Reshaping the binding loops of a nanobody against a bacterial HPt domain

The surface at stake is a patch of neighbouring helices on a small bacterial protein, with a short stretch of loop at its edge. It mixes three kinds of chemistry: greasy side chains, small residues that leave shallow ground between them, and arginines that offer positive charge, with a few acidic residues nearby. A binder here has to cover the greasy parts, fill the shallow ones and answer the charge.

The target is an HPt domain-containing protein from an unclassified Achromobacter. HPt domains relay phosphoryl groups in bacterial signalling. The binder is a nanobody, which meets its target mainly through three loops, CDR1, CDR2 and CDR3. Residues are numbered sequentially along each chain, not by an antibody scheme.

Target sequence: MDADEDSSAGSRDRRTRANVFPKAILVAMRQATDASCGVISRALITHDPEAIWRELHALCGGLLSLGSVELAELCKGLQHVLREEGIEVFAGLWPALRAELMETLDALPAAQDDDVSS
Starting nanobody: QVQLQESGGGLVQPGGSLTLSCAASGYISSIKVMGWFRQAPGKENEGVAAIFMGDGDTTYADSVKGRFTISRDNAKDTVYLRMNSLKPEDTAIYYCASAEDEVAAISGFEYWGQGTQVTVSS

Backbone model:
Amino acid sequence: MDADEDSSAGSRDRRTRANVFPKAILVAMRQATDASCGVISRALITHDPEAIWRELHALCGGLLSLGSVELAELCKGLQHVLREEGIEVFAGLWPALRAELMETLDALPAAQDDDVSS
Amino acid sequence: QVQLQESGGGLVQPGGSLTLSCAASGYISSIKVMGWFRQAPGKENEGVAAIFMGDGDTTYADSVKGRFTISRDNAKDTVYLRMNSLKPEDTAIYYCASAEDEVAAISGFEYWGQGTQVTVSS
Repeated sequence: MDADEDSSAGSRDRRTRANVFPKAILVAMRQATDASCGVISRALITHDPEAIWRELHALCGGLLSLGSVELAELCKGLQHVLREEGIEVFAGLWPALRAELMETLDALPAAQDDDVSS
Repeated sequence: QVQLQESGGGLVQPGGSLTLSCAASGYISSIKVMGWFRQAPGKENEGVAAIFMGDGDTTYADSVKGRFTISRDNAKDTVYLRMNSLKPEDTAIYYCASAEDEVAAISGFEYWGQGTQVTVSS
């Protein structure tokens, strides 16, 4: 259960695997992520790849601050599709990728914190 | 089926204004999103503005924000693009487009008009 065995490179990040995300932060990030996804959807309607990239880049930067490997890989995938496959391919995949992003965020373990949901 | 007809294009001086109209006919009750696109000489088609026909919510390309306004009439069968502070780079053929929902609009809109020319030149 010490991370030495399964962490040749990752032992330095053991804390990020469990109960490292305060609930209030996850709630705030969920709301911000949903809003950013809405902005991306509307930018897709006008076919504005620079606006989509700008919002995706900002969203991914915020999500990376959580230290989640799963979210980081999803962010890389989203950016890869937009850059390498183009806006039309990204647009076709976007509803499913958005759902997967939100599900991944919702699945992050919440720390036991003293913030009371109101 | 949906048919779209643009009008209102023309020649205008830099800094001037112009209003485009797009009349929809056919099964207009199926239209959820209408938008304006443009294609300048030597450039790819780009989105300008879009409006959700039900609640009137709008979105704009960054290059036109603050200068262009999309709106719709009460019957929700006509949309307008009011263009202010026009620049030479706004010179393009402007196309109206419609979609049955947001997913269809994201995928590239289903119905298109024939286009109307806007030329901004002194």

Every structure and every outcome below was computed by a model that scores predicted interfaces; nothing was measured. Each variant was compared with the working design, the best found so far. The starting nanobody had no reliably predicted placement on the target, so its contacts could not be read.

The first variant carried two CDR3 substitutions, E to L at position 102 and G to N at position 108. On this prediction, the pair would make binding weaker, and the starting design stayed in place. Neither version gave readable contacts. One possible reason is the loss of the negative charge at 102, since the target patch contains arginines.

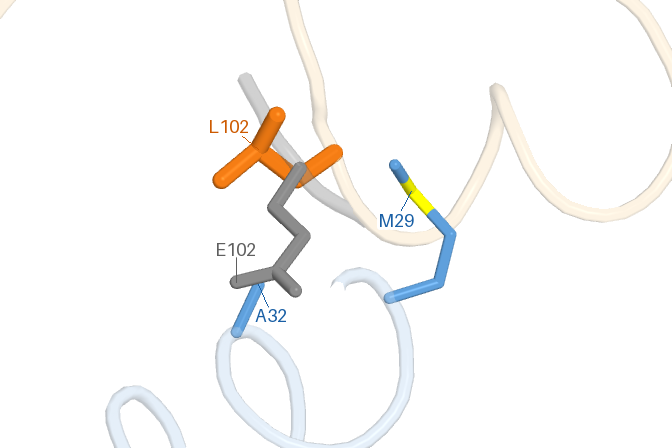
E to L at position 102, old side chain gray and new one orange, near target residues M29 and A32 in blue, with the old binder laid onto the new pose. Throughout, dashed lines are the polar contacts of just the one model drawn; the discussion ignores those that don't recur across predictions.

The next variant combined T to Y at position 58, in CDR2, with G to K at position 108, in CDR3. It was likely a poorer binder than the working design, which was kept. No contacts could be read before or after. Lysine gives up the flexibility of glycine, which may matter in this loop, but the result belongs to the pair.

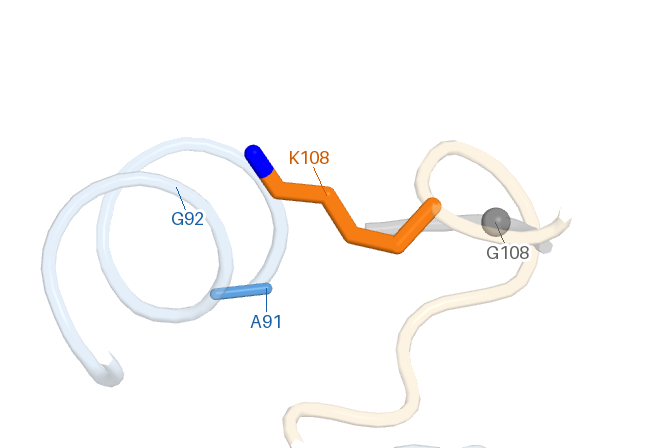
G to K at position 108 near target residues A91 and G92, with the old binder laid onto the new pose.

Then came a single substitution in CDR3, I to Y at position 106. For this variant, the interface with the target was predicted to bind worse, so isoleucine stayed. The placement remained uncertain on both sides of the change. Tyrosine is much larger than isoleucine and may have been hard to accommodate.

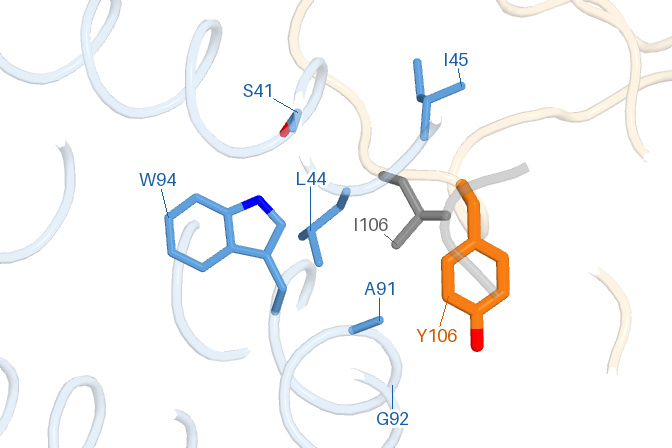
I to Y at position 106 near target residues S41, L44, I45, A91, G92 and W94.

The same tyrosine at position 106 was next joined by A to G at position 105. On this prediction, the two together would make binding weaker, and the working design was unchanged. Contacts were again unreadable. The smaller neighbour may simply not have made enough room for the large ring.

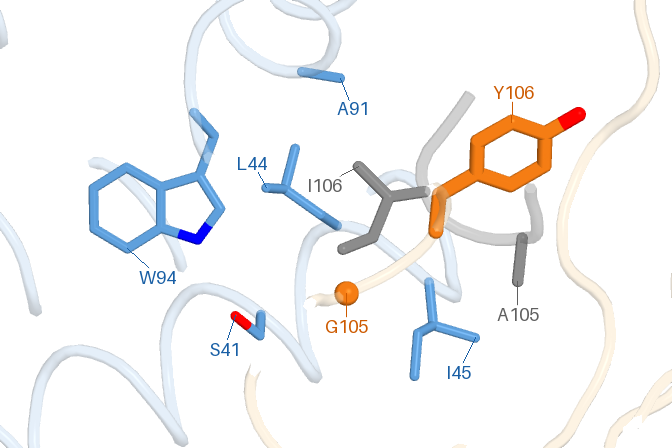
I to Y at position 106 and A to G at position 105 near target residues S41, L44, I45, A91 and W94.

A to G at position 105 was then made alone. The variant was likely a poorer binder than the working design, and alanine was retained. With no dependable contacts, the reason is open; glycine loosens a loop, and that may have carried a cost in this setting.

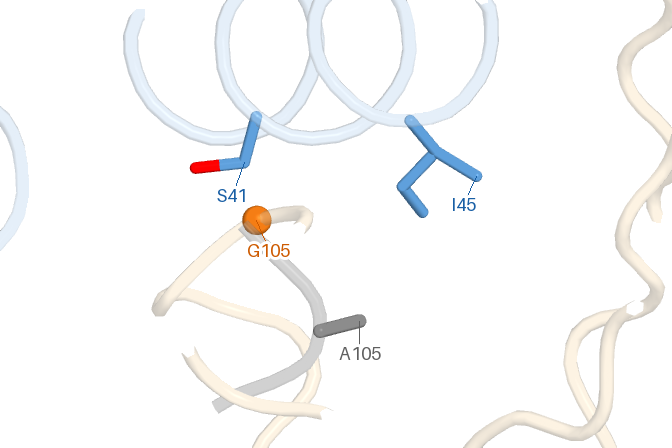
A to G at position 105 near target residues S41 and I45, with the old binder laid onto the new pose.

The next variant paired I to T at position 28, in CDR1, with I to F at position 106, in CDR3. Its interface was predicted to bind worse, and neither substitution was carried forward. The contacts offer no explanation. Phenylalanine, like tyrosine, is bulkier than isoleucine, which may have counted against it.

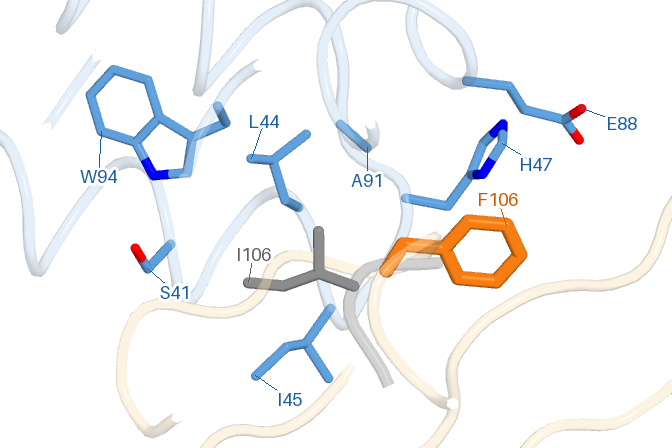
I to F at position 106 near target residues S41, L44, I45, H47, E88, A91 and W94.

I to L at position 106 and G to S at position 108 followed, both in CDR3. On this prediction, they would make binding weaker, so the working design stood. Leucine is close to isoleucine in size and greasiness, so the serine may have mattered by stiffening the loop, but nothing separates the two effects.

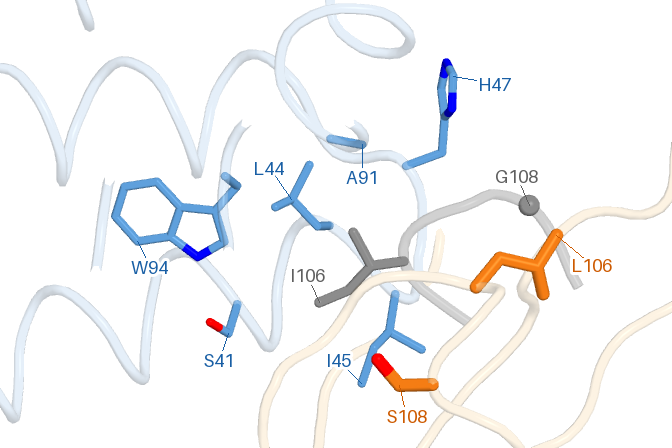
I to L at position 106 and G to S at position 108 near target residues S41, L44, I45, H47, A91 and W94.

Another CDR3 pair was E to G at position 102 with I to V at position 106. It was likely a poorer binder than the working design, which was kept. No contacts could be read. The variant again removed the acid at 102, a plausible cost near arginines, though valine may share the blame.

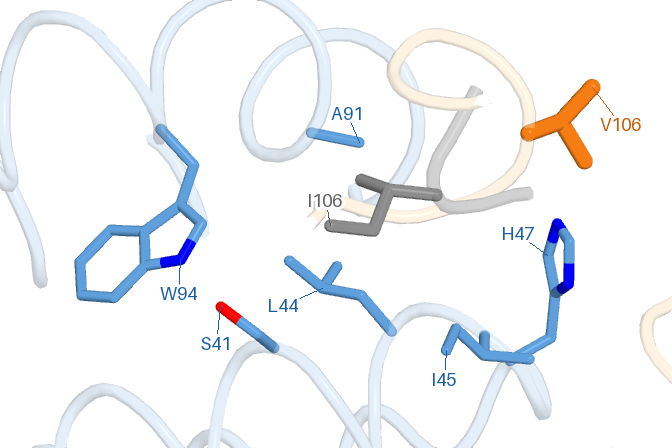
I to V at position 106 near target residues S41, L44, I45, H47, A91 and W94.

Position 106 was next changed from I to N, with nothing else altered. For this variant, the interface with the target was predicted to bind better, and it became the working design. The new asparagine made only a light contact with the target's I45, while the old isoleucine had no readable contacts to compare. A polar side chain may suit this spot if it is not deeply buried, but one light touch hardly explains the gain.

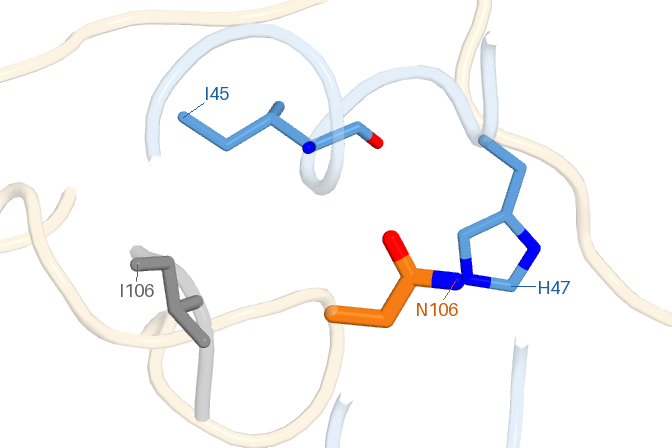
I to N at position 106 near target residues I45 and H47, with the old binder laid onto the new pose.

From that design, D to W at position 55, in CDR2, was combined with V to Y at position 103, in CDR3. On this prediction, the pair would make binding much weaker, and it was dropped. Before the change, the binder's D55 formed a salt bridge with the target's R42, and V103 lightly met S41, P95 and R98. Afterwards neither position had a trustworthy placement. Tryptophan cannot replace the aspartate's charge, a likely part of the loss.

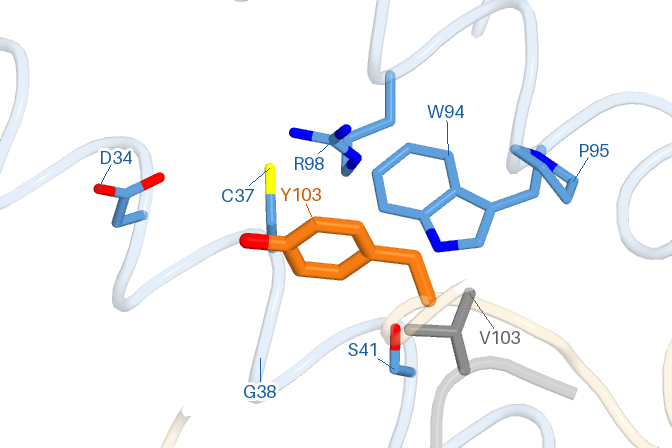
V to Y at position 103 near target residues D34, C37, G38, S41, W94, P95 and R98.

A to G at position 105 was then made in the asparagine-bearing design. It was likely a far poorer binder than the working design, so alanine stayed. That alanine had no steady contact with the target, and the glycine's placement was unclear. Added loop flexibility may again have been the cost, since no lost contact accounts for it.

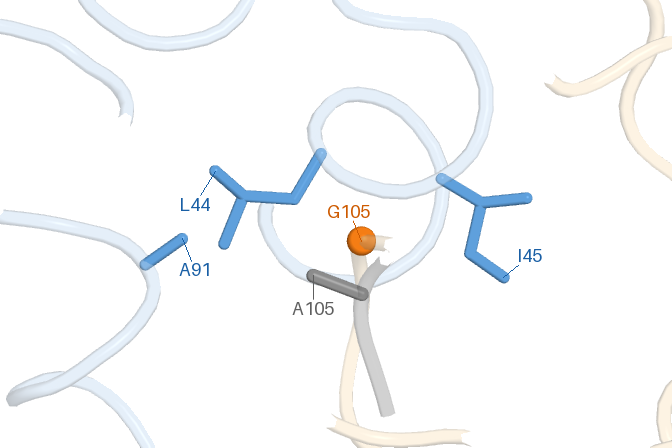
A to G at position 105 near target residues L44, I45 and A91.

The next variant joined V to Y at position 103 with A to G at position 105. Its interface was predicted to bind far better, and it became the working design. Y103 settled against C37, G38 and R98, and its backbone hydrogen-bonded to S41 and W94, where V103 had made only light contacts. G105 lightly met S41, L44, I45 and W94. The binder shifted: S107 gained a hydrogen bond to the backbone of A91, while contacts from F52 to I45, D55 to R42 and T59 to T46 were lost. Glycine alone had failed, so the gain needed the tyrosine, whose large ring probably covers this ground better than valine.

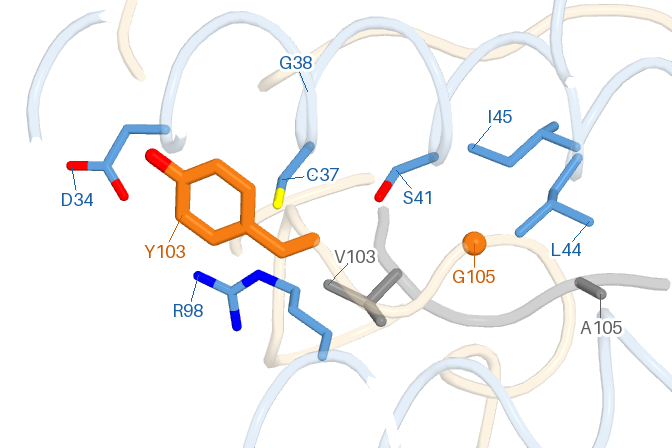
V to Y at position 103 and A to G at position 105 near target residues D34, C37, G38, S41, L44, I45 and R98.

F to E at position 52, in CDR2, came next. On this prediction, it would make binding much weaker, and phenylalanine was kept. Both side chains lay against the target's R42, and no salt bridge appeared for the glutamate. F37 and T59 gained contacts with I45 and T46, and Y103 gained a hydrogen bond to D34, but Y103's backbone bond to W94 and S107's bond to A91 disappeared. Losing a broad aromatic surface against the arginine may have cost more than the new charge returned.

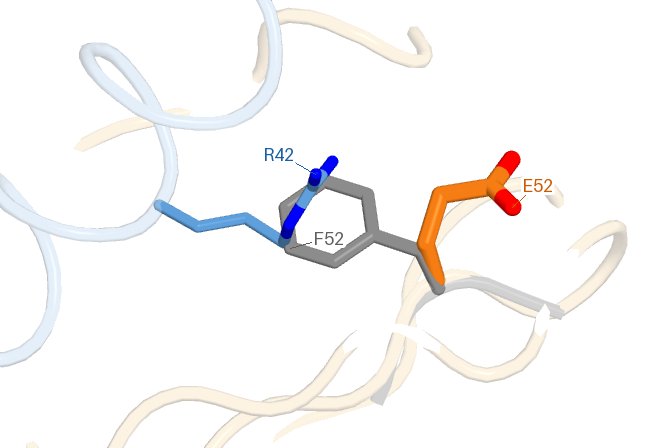
F to E at position 52 near target residue R42, with the old binder laid onto the new pose.

At position 103, Y was then changed to S. This was likely a far poorer binder than the working design, so tyrosine remained. The serine kept a backbone hydrogen bond to S41 and gained one to R98, but lost the one to W94 and all the packing on C37, G38 and R98. F52 regained I45, and D55 and E102 both formed salt bridges with R42. Those gains did not rescue the variant, probably because serine is too small to fill the tyrosine's place.

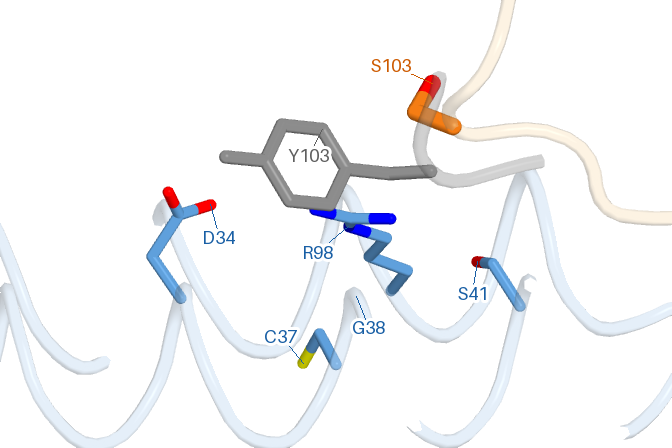
Y to S at position 103 near target residues D34, C37, G38, S41 and R98.

The following variant carried M to T at position 53, in CDR2, and S to K at position 107, in CDR3. Its interface was predicted to bind better, and both substitutions were carried forward. Position 53 had no steady contact either way. S107 had hydrogen-bonded to the backbone of A91 and rested on P95; K107 rested on A91 instead. Lysine's longer chain may cover more surface, but the contacts do not clearly explain the gain or divide it between the two.

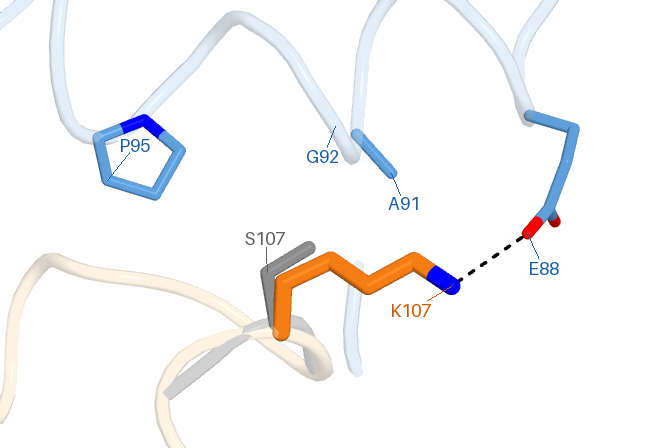
S to K at position 107 near target residues E88, A91, G92 and P95.

F to H at position 52 was tried on this new design. On this prediction, it would make binding much weaker, and phenylalanine stayed. Histidine still lay against R42, but the binder shifted. V33, F37 and T59 picked up contacts with R42, I45 and T46, while the backbone hydrogen bonds from E102 and G105 to S41, and from Y103 to W94, were lost. Histidine's smaller, more polar ring may be a weaker anchor here.

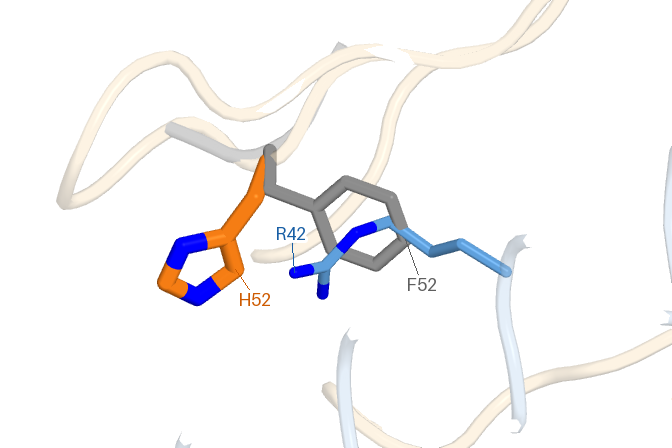
F to H at position 52 near target residue R42, with the old binder laid onto the new pose.

Next, T to Y at position 59, in CDR2, was paired with G to R at position 105, in CDR3. The variant was likely a far poorer binder than the working design, and was set aside. T59 had rested on R42, and G105's backbone had hydrogen-bonded to S41. In the variant the binder sat elsewhere: Y59 lay against H57, C60, G61 and L64 and hydrogen-bonded to K76, while R105 only grazed N19. Arginine's bulk in place of glycine may have helped to displace the loop.

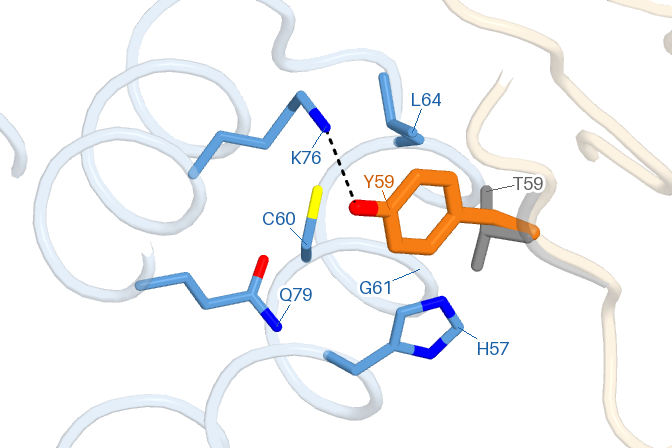
T to Y at position 59 near target residues H57, C60, G61, L64, K76 and Q79, with the old binder laid onto the new pose.

The last variant combined F to Q at position 52 with N to L at position 106. Its interface was predicted to bind far worse, so the working design was unchanged. F52 had packed against R42 and N106 against L44; neither replacement had a dependable placement. Glutamine lacks the aromatic ring, a likely loss, but leucine's share cannot be separated.

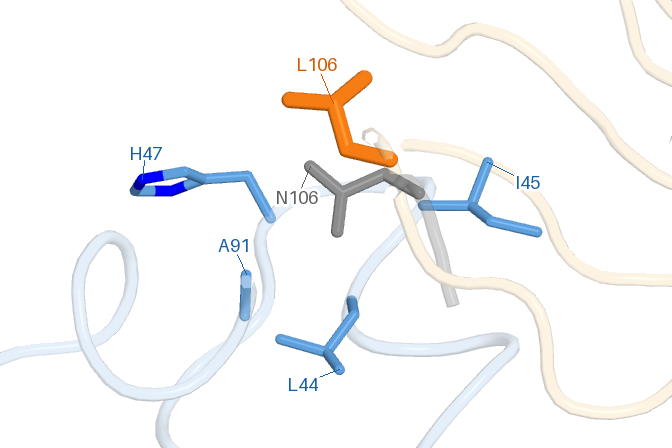
N to L at position 106 near target residues L44, I45, H47 and A91.

The overall best was therefore the variant with T53 and K107, built on N106, Y103 and G105. It is predicted to bind far better than the starting nanobody, with a confidently modelled interface.

Final nanobody: QVQLQESGGGLVQPGGSLTLSCAASGYISSIKVMGWFRQAPGKENEGVAAIFTGDGDTTYADSVKGRFTISRDNAKDTVYLRMNSLKPEDTAIYYCASAEDEYAGNKGFEYWGQGTQVTVSS

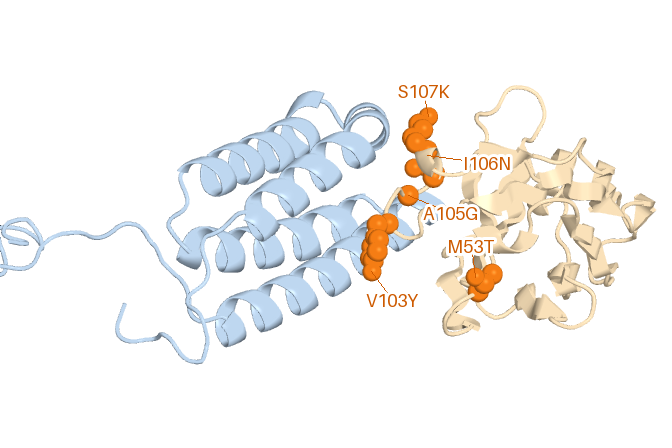
The whole final complex, with the target in pale blue, the binder in pale orange and the side chains that differ from the start as orange spheres.

What this target wants, as the predictions have it, is a CDR3 that fits closely and a CDR2 that covers R42. Position 103 favors a large aromatic: tyrosine lies against D34, C37, G38 and R98, and serine there was predicted to be far worse. Position 52 favors phenylalanine over R42; glutamate and histidine each failed alone, and glutamine failed in a pair. Position 105 favors glycine once tyrosine is at 103, but not with valine there, so the two should be judged together.

Asparagine suits position 106, where it meets L44. Tyrosine alone was poorer than the original isoleucine, while the other replacements were tested only in pairs. Lysine at 107 is favored along with threonine at 53, their shares unknown. Glycine at 108 and glutamate at 102 look worth keeping, though every change there came with another.

Acids suit the arginines: in the final model, the binder's D57 pairs with R42 and D101 with R98. The binder's D62 sits near the target's D48, a like-charge contact to avoid in new designs. Above all, the predictions favor keeping CDR3 snug against S41 and W94, and distrusting a new contact gained by disturbing that fit.